Designing a minibinder for a RelE/ParE family toxin

The target is a type II toxin-antitoxin system RelE/ParE family toxin from an unclassified Azospirillum.

Target sequence: MKVRWADKALTEAYRIFAYILPDNPTAARAVYDAAFVTANTLVRFPYRYRDRGGGYRRVPVAHYDYCILYGVRQAVDGPYVSIESVRHAARRPQPR

Starting binder: NMTVKEVKKKMKEAEEKMLEILKEIGKIGDGKKQEKLFKKYPKAFEKEMLKLLKELKKAKAAE

The predicted pose of the binder on its target:
Amino acid sequence: MKVRWADKALTEAYRIFAYILPDNPTAARAVYDAAFVTANTLVRFPYRYRDRGGGYRRVPVAHYDYCILYGVRQAVDGPYVSIESVRHAARRPQPR
Amino acid sequence: NMTVKEVKKKMKEAEEKMLEILKEIGKIGDGKKQEKLFKKYPKAFEKEMLKLLKELKKAKAAE
Repeated sequence: MKVRWADKALTEAYRIFAYILPDNPTAARAVYDAAFVTANTLVRFPYRYRDRGGGYRRVPVAHYDYCILYGVRQAVDGPYVSIESVRHAARRPQPR
Repeated sequence: NMTVKEVKKKMKEAEEKMLEILKEIGKIGDGKKQEKLFKKYPKAFEKEMLKLLKELKKAKAAE
């Protein structure tokens, strides 16, 4: 199964990296790399995380306060993982 | 030699350029090619941005 990144998700991953970089270059690289590693784990187990409605799913980026929002979408050549957003893990209550 | 304003402008230009490159990489359907490029381009950007951050410190200290 292939992984595709939405433009918004790439922008968000980059912005996280860029905001951390001046204070801690090592952490900035680690978070950036962790996001792509986390997205790659979805290739083998794309349904591992619960459907939160409308096919929308959420995977935590390990050891960091970030998560990836994704879905499994259908294309002509089969299903693929669509990485929709990379966000700070919200401090507000989770939606249902 | 550069002012704070000039350094900040260069930083913004570097960020916009990198973001454009990442978006083009995200359209590549070949996962092996995409993976190689995602690893390569952040390193080049990091090097350039760390250099500009040093220039920013120098410019701020001179003001």

Every structure and binding verdict here comes from computation, not experiment.

1. Problem: L19, in the binder's first helix, rests against target T11 and Y14. L19V: keep or toss? Solution: Either; predicted binding is about the same, so L19 stays. The shorter valine still reaches Y14, suggesting that the T11 contact is dispensable.

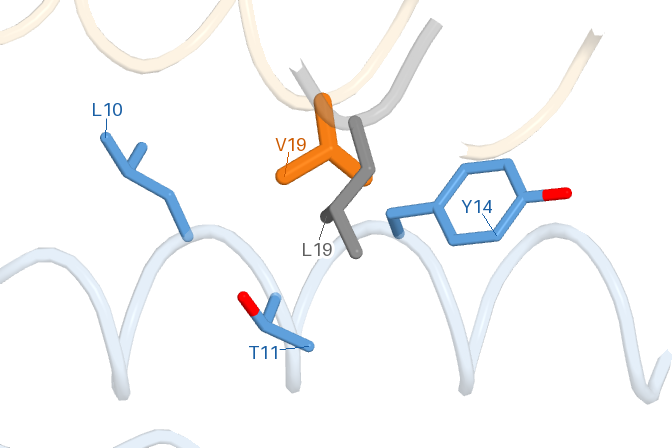
L19V near target L10, T11 and Y14, with the old side chain gray, the new one orange and target residues blue. Dashes in these pictures mark polar contacts in a single prediction; some don't hold up in repeat predictions, and the text doesn't count them.

2. Problem: Is L19Q, a polar swap at that same spot beside target T11 and Y14, a neutral change? Solution: Yes, neutral in the prediction, and L19 stays. Glutamine only grazes Y14, so close hydrophobic contact here seems optional.

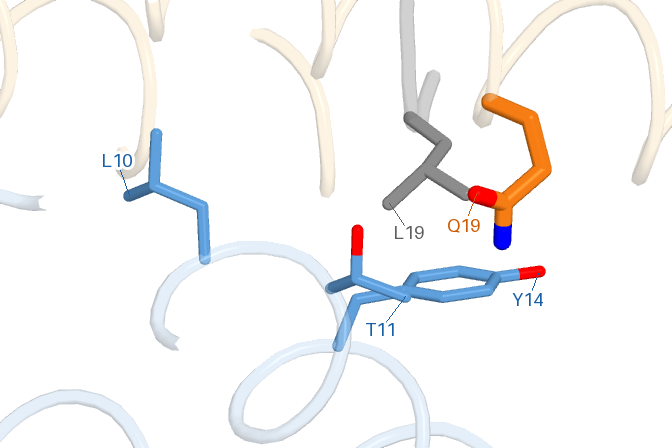
L19Q near target L10, T11 and Y14.

3. Problem: Binder E15, also in the first helix, lies against target Y14. What does E15I do to the interaction? Solution: It loosens the predicted interaction greatly and is dropped. The variant has no reliable placement on the target. Perhaps this site, near target R15, prefers an acid to a branched hydrocarbon.

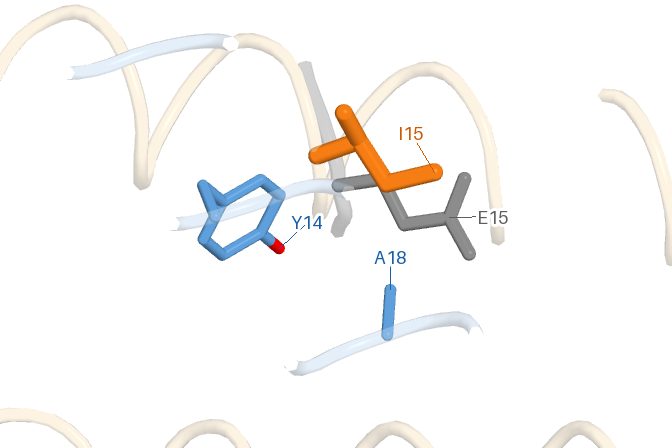
E15I near target Y14 and A18.

4. Problem: Binder G26, late in the first helix, brushes target W5 and L10. What would you expect G26I to do to binding? Solution: Probably weaken it, so glycine stays. No dependable bound arrangement emerges, and isoleucine may be too bulky for the space.

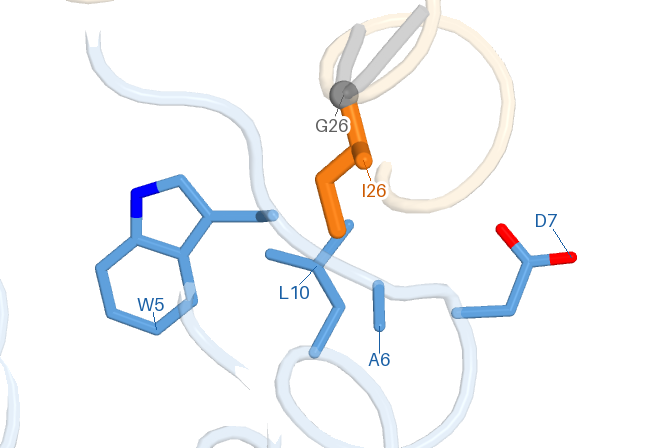
G26I overlaid on the earlier design's pose, near target W5, A6, D7 and L10.

5. Problem: Binder L19 touches target T11 and Y14, while G29, in the loop, has no regular partner. In the second helix, F38 meets target L10 and F36 and makes a backbone hydrogen bond with Y32, and L50 meets L21 and P25. L19M, G29I, F38M and L50V together: keep or toss? Solution: Toss; predicted binding worsens and the docking becomes uncertain. Losing the F38 ring could matter, but no single swap can be blamed.

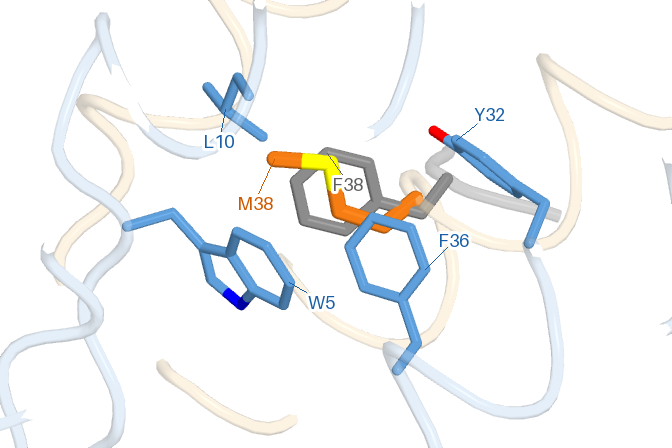
F38M near target W5, L10, Y32 and F36.

6. Problem: Binder E15 touches target Y14, G29 has no regular partner, and L50 touches L21 and P25. Binder E46, in the second helix, lies on target F17 and L21 and forms a salt bridge with R29. Is combining E15W, G29Y, E46I and L50V neutral? Solution: No, it is predicted to be detrimental and is discarded. Without a trustworthy model of the complex, contacts cannot explain the loss.

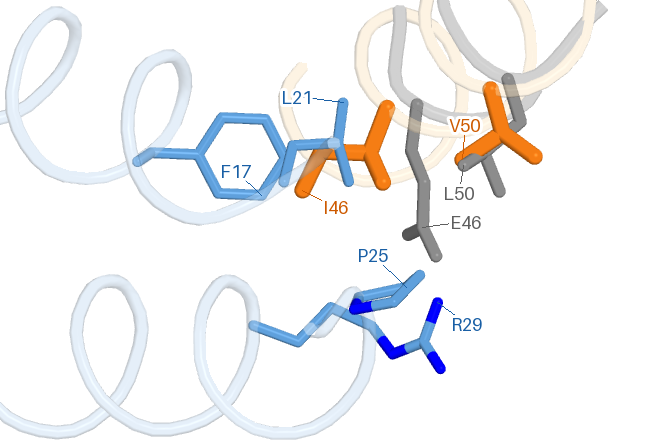
E46I and L50V overlaid on the earlier design's pose, near target F17, L21, P25 and R29.

7. Problem: Return to binder G26 and its faint contact with target W5 and L10. What does G26H do to the interaction? Solution: It loosens the modelled interaction and leaves the placement unclear, so glycine stays. Histidine and isoleucine differ chemically but are both large, which points to crowding.

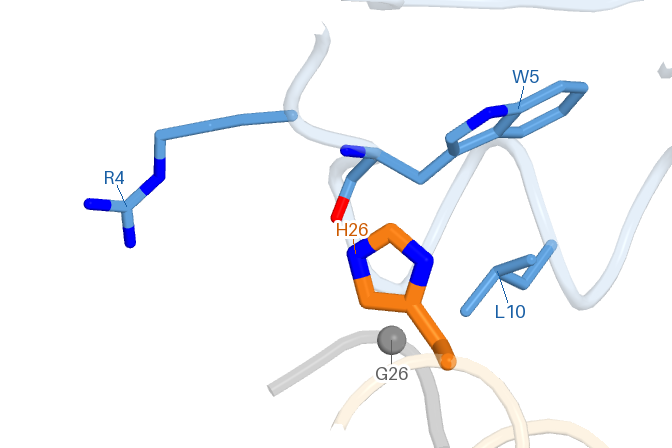
G26H near target R4, W5 and L10.

8. Problem: Binder E46 touches target F17 and L21 and pairs with R29. How would you expect E46M to affect binding? Solution: Probably hardly at all, and E46 stays. Methionine lies against the same residues without the salt bridge. Elsewhere, binder E15 pairs with target R15, and binder I28 and G31 form backbone hydrogen bonds with target R4 and V3. These gains may offset the lost charge pair.

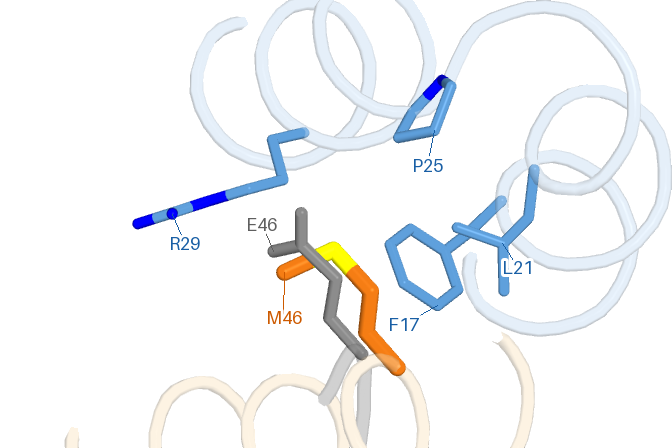
E46M near target F17, L21, P25 and R29.

9. Problem: Binder E15 touches target Y14, F38 meets L10, Y32 and F36, E46 meets F17, L21 and R29, and M49, in the second helix, meets L21. E15L, F38Y, E46R and M49G: keep or toss? Solution: Toss; predicted binding worsens sharply, with no credible docking. Arginine could repel target R29 and glycine could destabilize the helix, but neither effect is isolated.

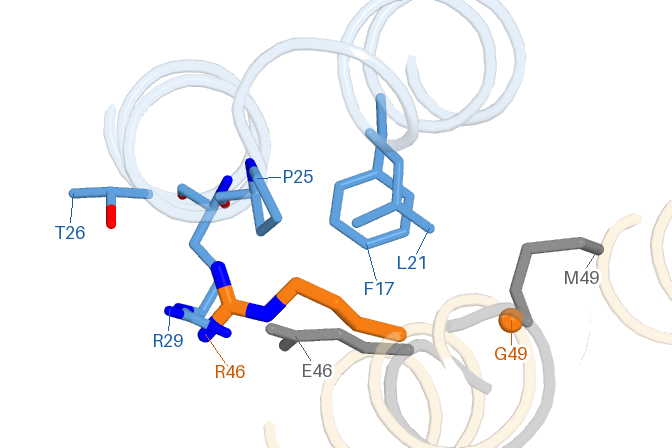
E46R and M49G overlaid on the earlier design's pose, near target F17, L21, P25, T26 and R29.

10. Problem: Binder Q34, early in the second helix, skims target V3. Is Q34E neutral? Solution: Yes, predicted binding holds, and Q34 stays. Glutamate skims V3 too, so the added charge apparently finds little to do, although some contacts come and go elsewhere.

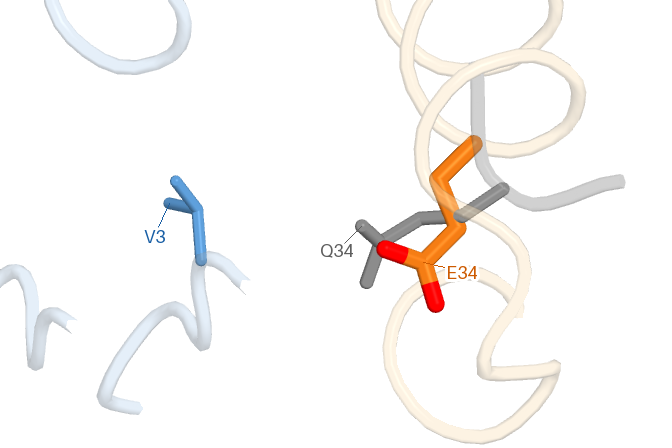
Q34E near target V3.

11. Problem: Binder K32, near the start of the second helix, has no consistent contact with the target. What does K32L do to the interaction? Solution: It tightens the predicted interaction, and this variant becomes the best design so far. Leucine only brushes target N40. Elsewhere, binder G31 forms a backbone hydrogen bond with target V3, E15 pairs with target R15, and F38 reaches target Y14, while F38 and P42 lose contacts with target Y32. The benefit may be indirect, through a shift in how the binder sits.

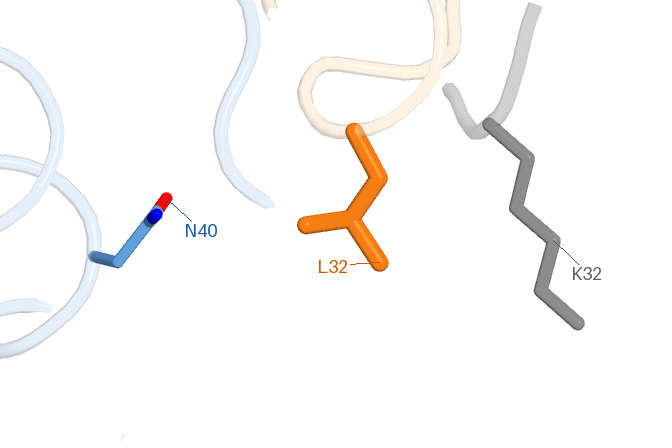
K32L near target N40, with the old binder overlaid on the new pose.

12. Problem: In the best design so far, which carries L32, binder F45 in the second helix has no steady partner. What would you expect from F45Y? Solution: Probably weaker binding, so it is set aside. Tyrosine hydrogen-bonds to target Y14 and nestles against Y14, F17 and A18, but binder L19 loses target T11 and binder K39 loses a salt bridge with target D33. In this setting, those losses may outweigh the local gain.

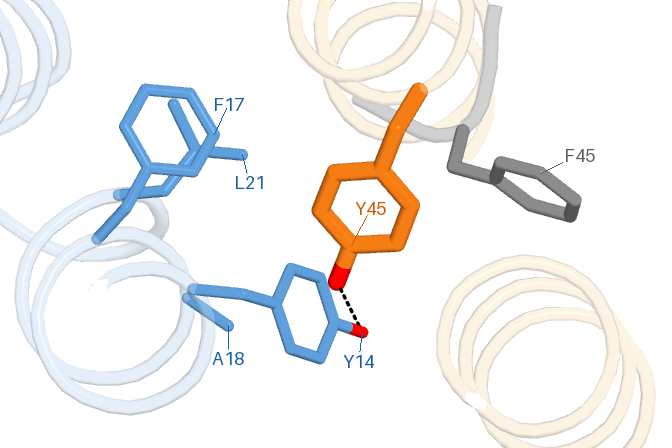
F45Y near target Y14, F17, A18 and L21.

13. Problem: Binder L19 now touches target T11. Along the second helix, E35 touches target F36 and hydrogen-bonds to N40, E46 meets F17, L21 and R29, and L53 meets P22. L19R, E35R, E46D and L53Y: keep or toss? Solution: Toss; predicted binding is much worse, and no convincing complex forms. Added positive charge may suit this arginine-bearing surface poorly, though any of the swaps could be responsible.

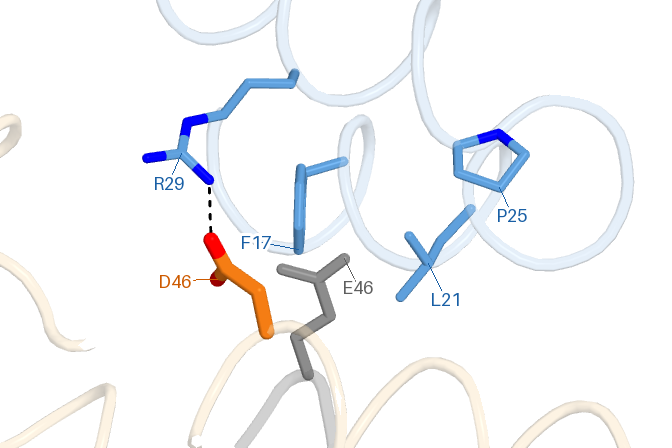
E46D near target F17, L21, P25 and R29.

14. Problem: Binder G26 grazes target R4, W5, D7 and L10. In the second helix, Y41 and F45 lack steady partners, and M49 touches target L21. Is combining G26A, Y41H, F45Y and M49Q neutral? Solution: No, it is predicted to be beneficial, and all four swaps join L32 in the best design so far. A26 rests on target D7, H41 still lacks a partner, and Q49 keeps L21. Y45 hydrogen-bonds to target Y14 and lies against Y14, F17, A18 and L21. Since F45Y alone fared worse, at least one companion swap matters, but we cannot say which.

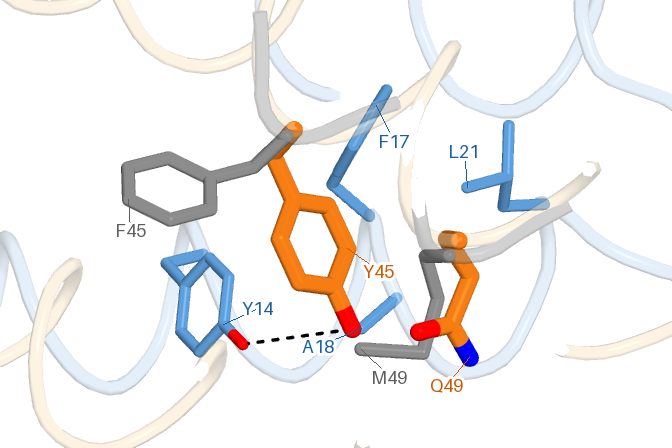
F45Y and M49Q near target Y14, F17, A18 and L21.

15. Problem: Binder P42, in the middle of the second helix, now sits against target F17 and Y32. What does P42A do to the interaction? Solution: It tightens the predicted interaction greatly and is carried forward. Alanine keeps the same partners, and binder L50 regains contact with target L21. Proline cannot donate the backbone hydrogen bond a helix needs, so alanine probably steadies the helix that carries most of the interface.

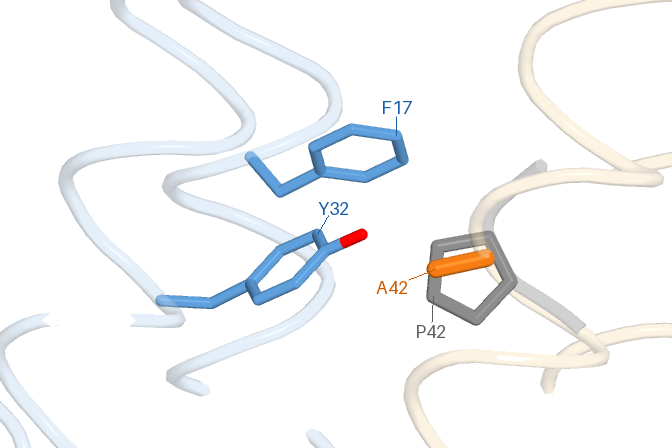
P42A near target F17 and Y32.

16. Problem: Binder E15 now touches target Y14 and forms a salt bridge with target R15. What would you expect E15D to do to binding? Solution: Probably nothing, and E15 stays. Aspartate keeps both contacts and adds a hydrogen bond to Y14. Set beside E15I, this suggests that an acidic group matters more here than its reach.

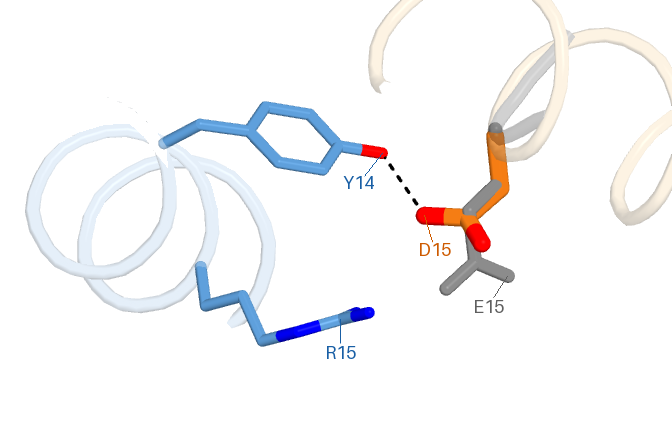
E15D near target Y14 and R15.

17. Problem: Binder E35 lies against target F36 and hydrogen-bonds to N40. E35A: keep or toss? Solution: Either; predicted binding is essentially unchanged, so E35 stays. Alanine still touches F36, and the lost hydrogen bond appears to contribute little.

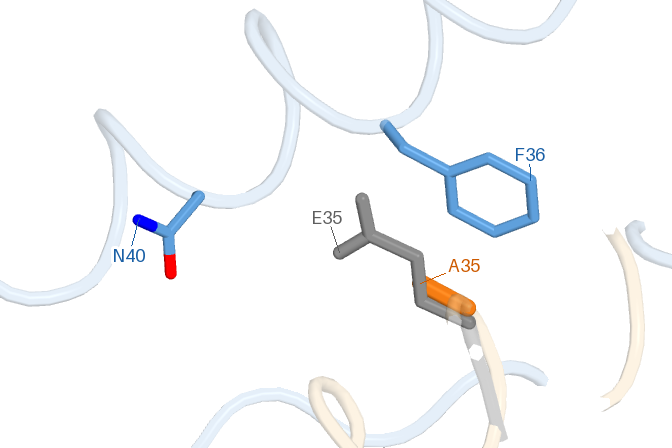
E35A near target F36 and N40.

The best design overall is variant 15, which carries G26A, K32L, Y41H, P42A, F45Y and M49Q. It is confidently placed on the target and predicted to bind far better than the starting binder.

Final binder: NMTVKEVKKKMKEAEEKMLEILKEIAKIGDGLKQEKLFKKHAKAYEKEQLKLLKELKKAKAAE

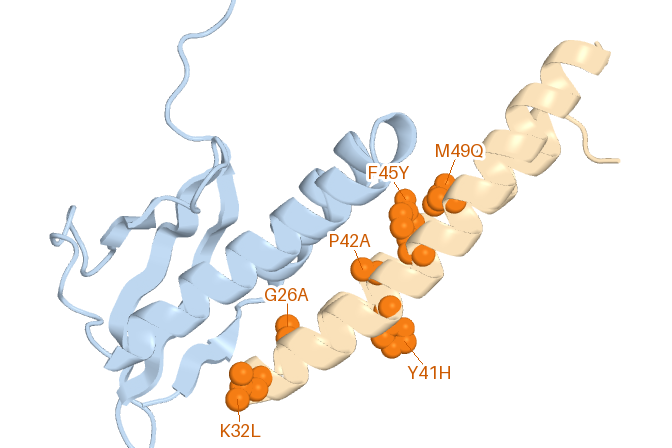
The final complex, with the target pale blue, the binder pale orange and side chains that differ from the start as orange spheres.

What does this target want? The predictions favor two helices covering its aromatic and aliphatic surface. From the binder's first helix, hydrophobic M18, L22 and I25 cover target Y14 and L10. From the second, F38 sits among target L10, A13, Y14, Y32 and F36, while Y45 spans Y14, F17, A18 and L21, and L50 and L53 cover L21, P22 and P25. Around these, binder E15, K39 and E46 pair with target R15, D33 and R29.

The favored binder has an acid at 15, glycine or alanine at 26, leucine at 32 and alanine at 42, with tyrosine at 45 supported only alongside its companion swaps. Positions 19, 34, 35 and 46 tolerate the single swaps tried. The predictions argue against isoleucine at 15, bulk at 26 and proline at 42, and against assuming that an extra hydrogen bond means tighter binding.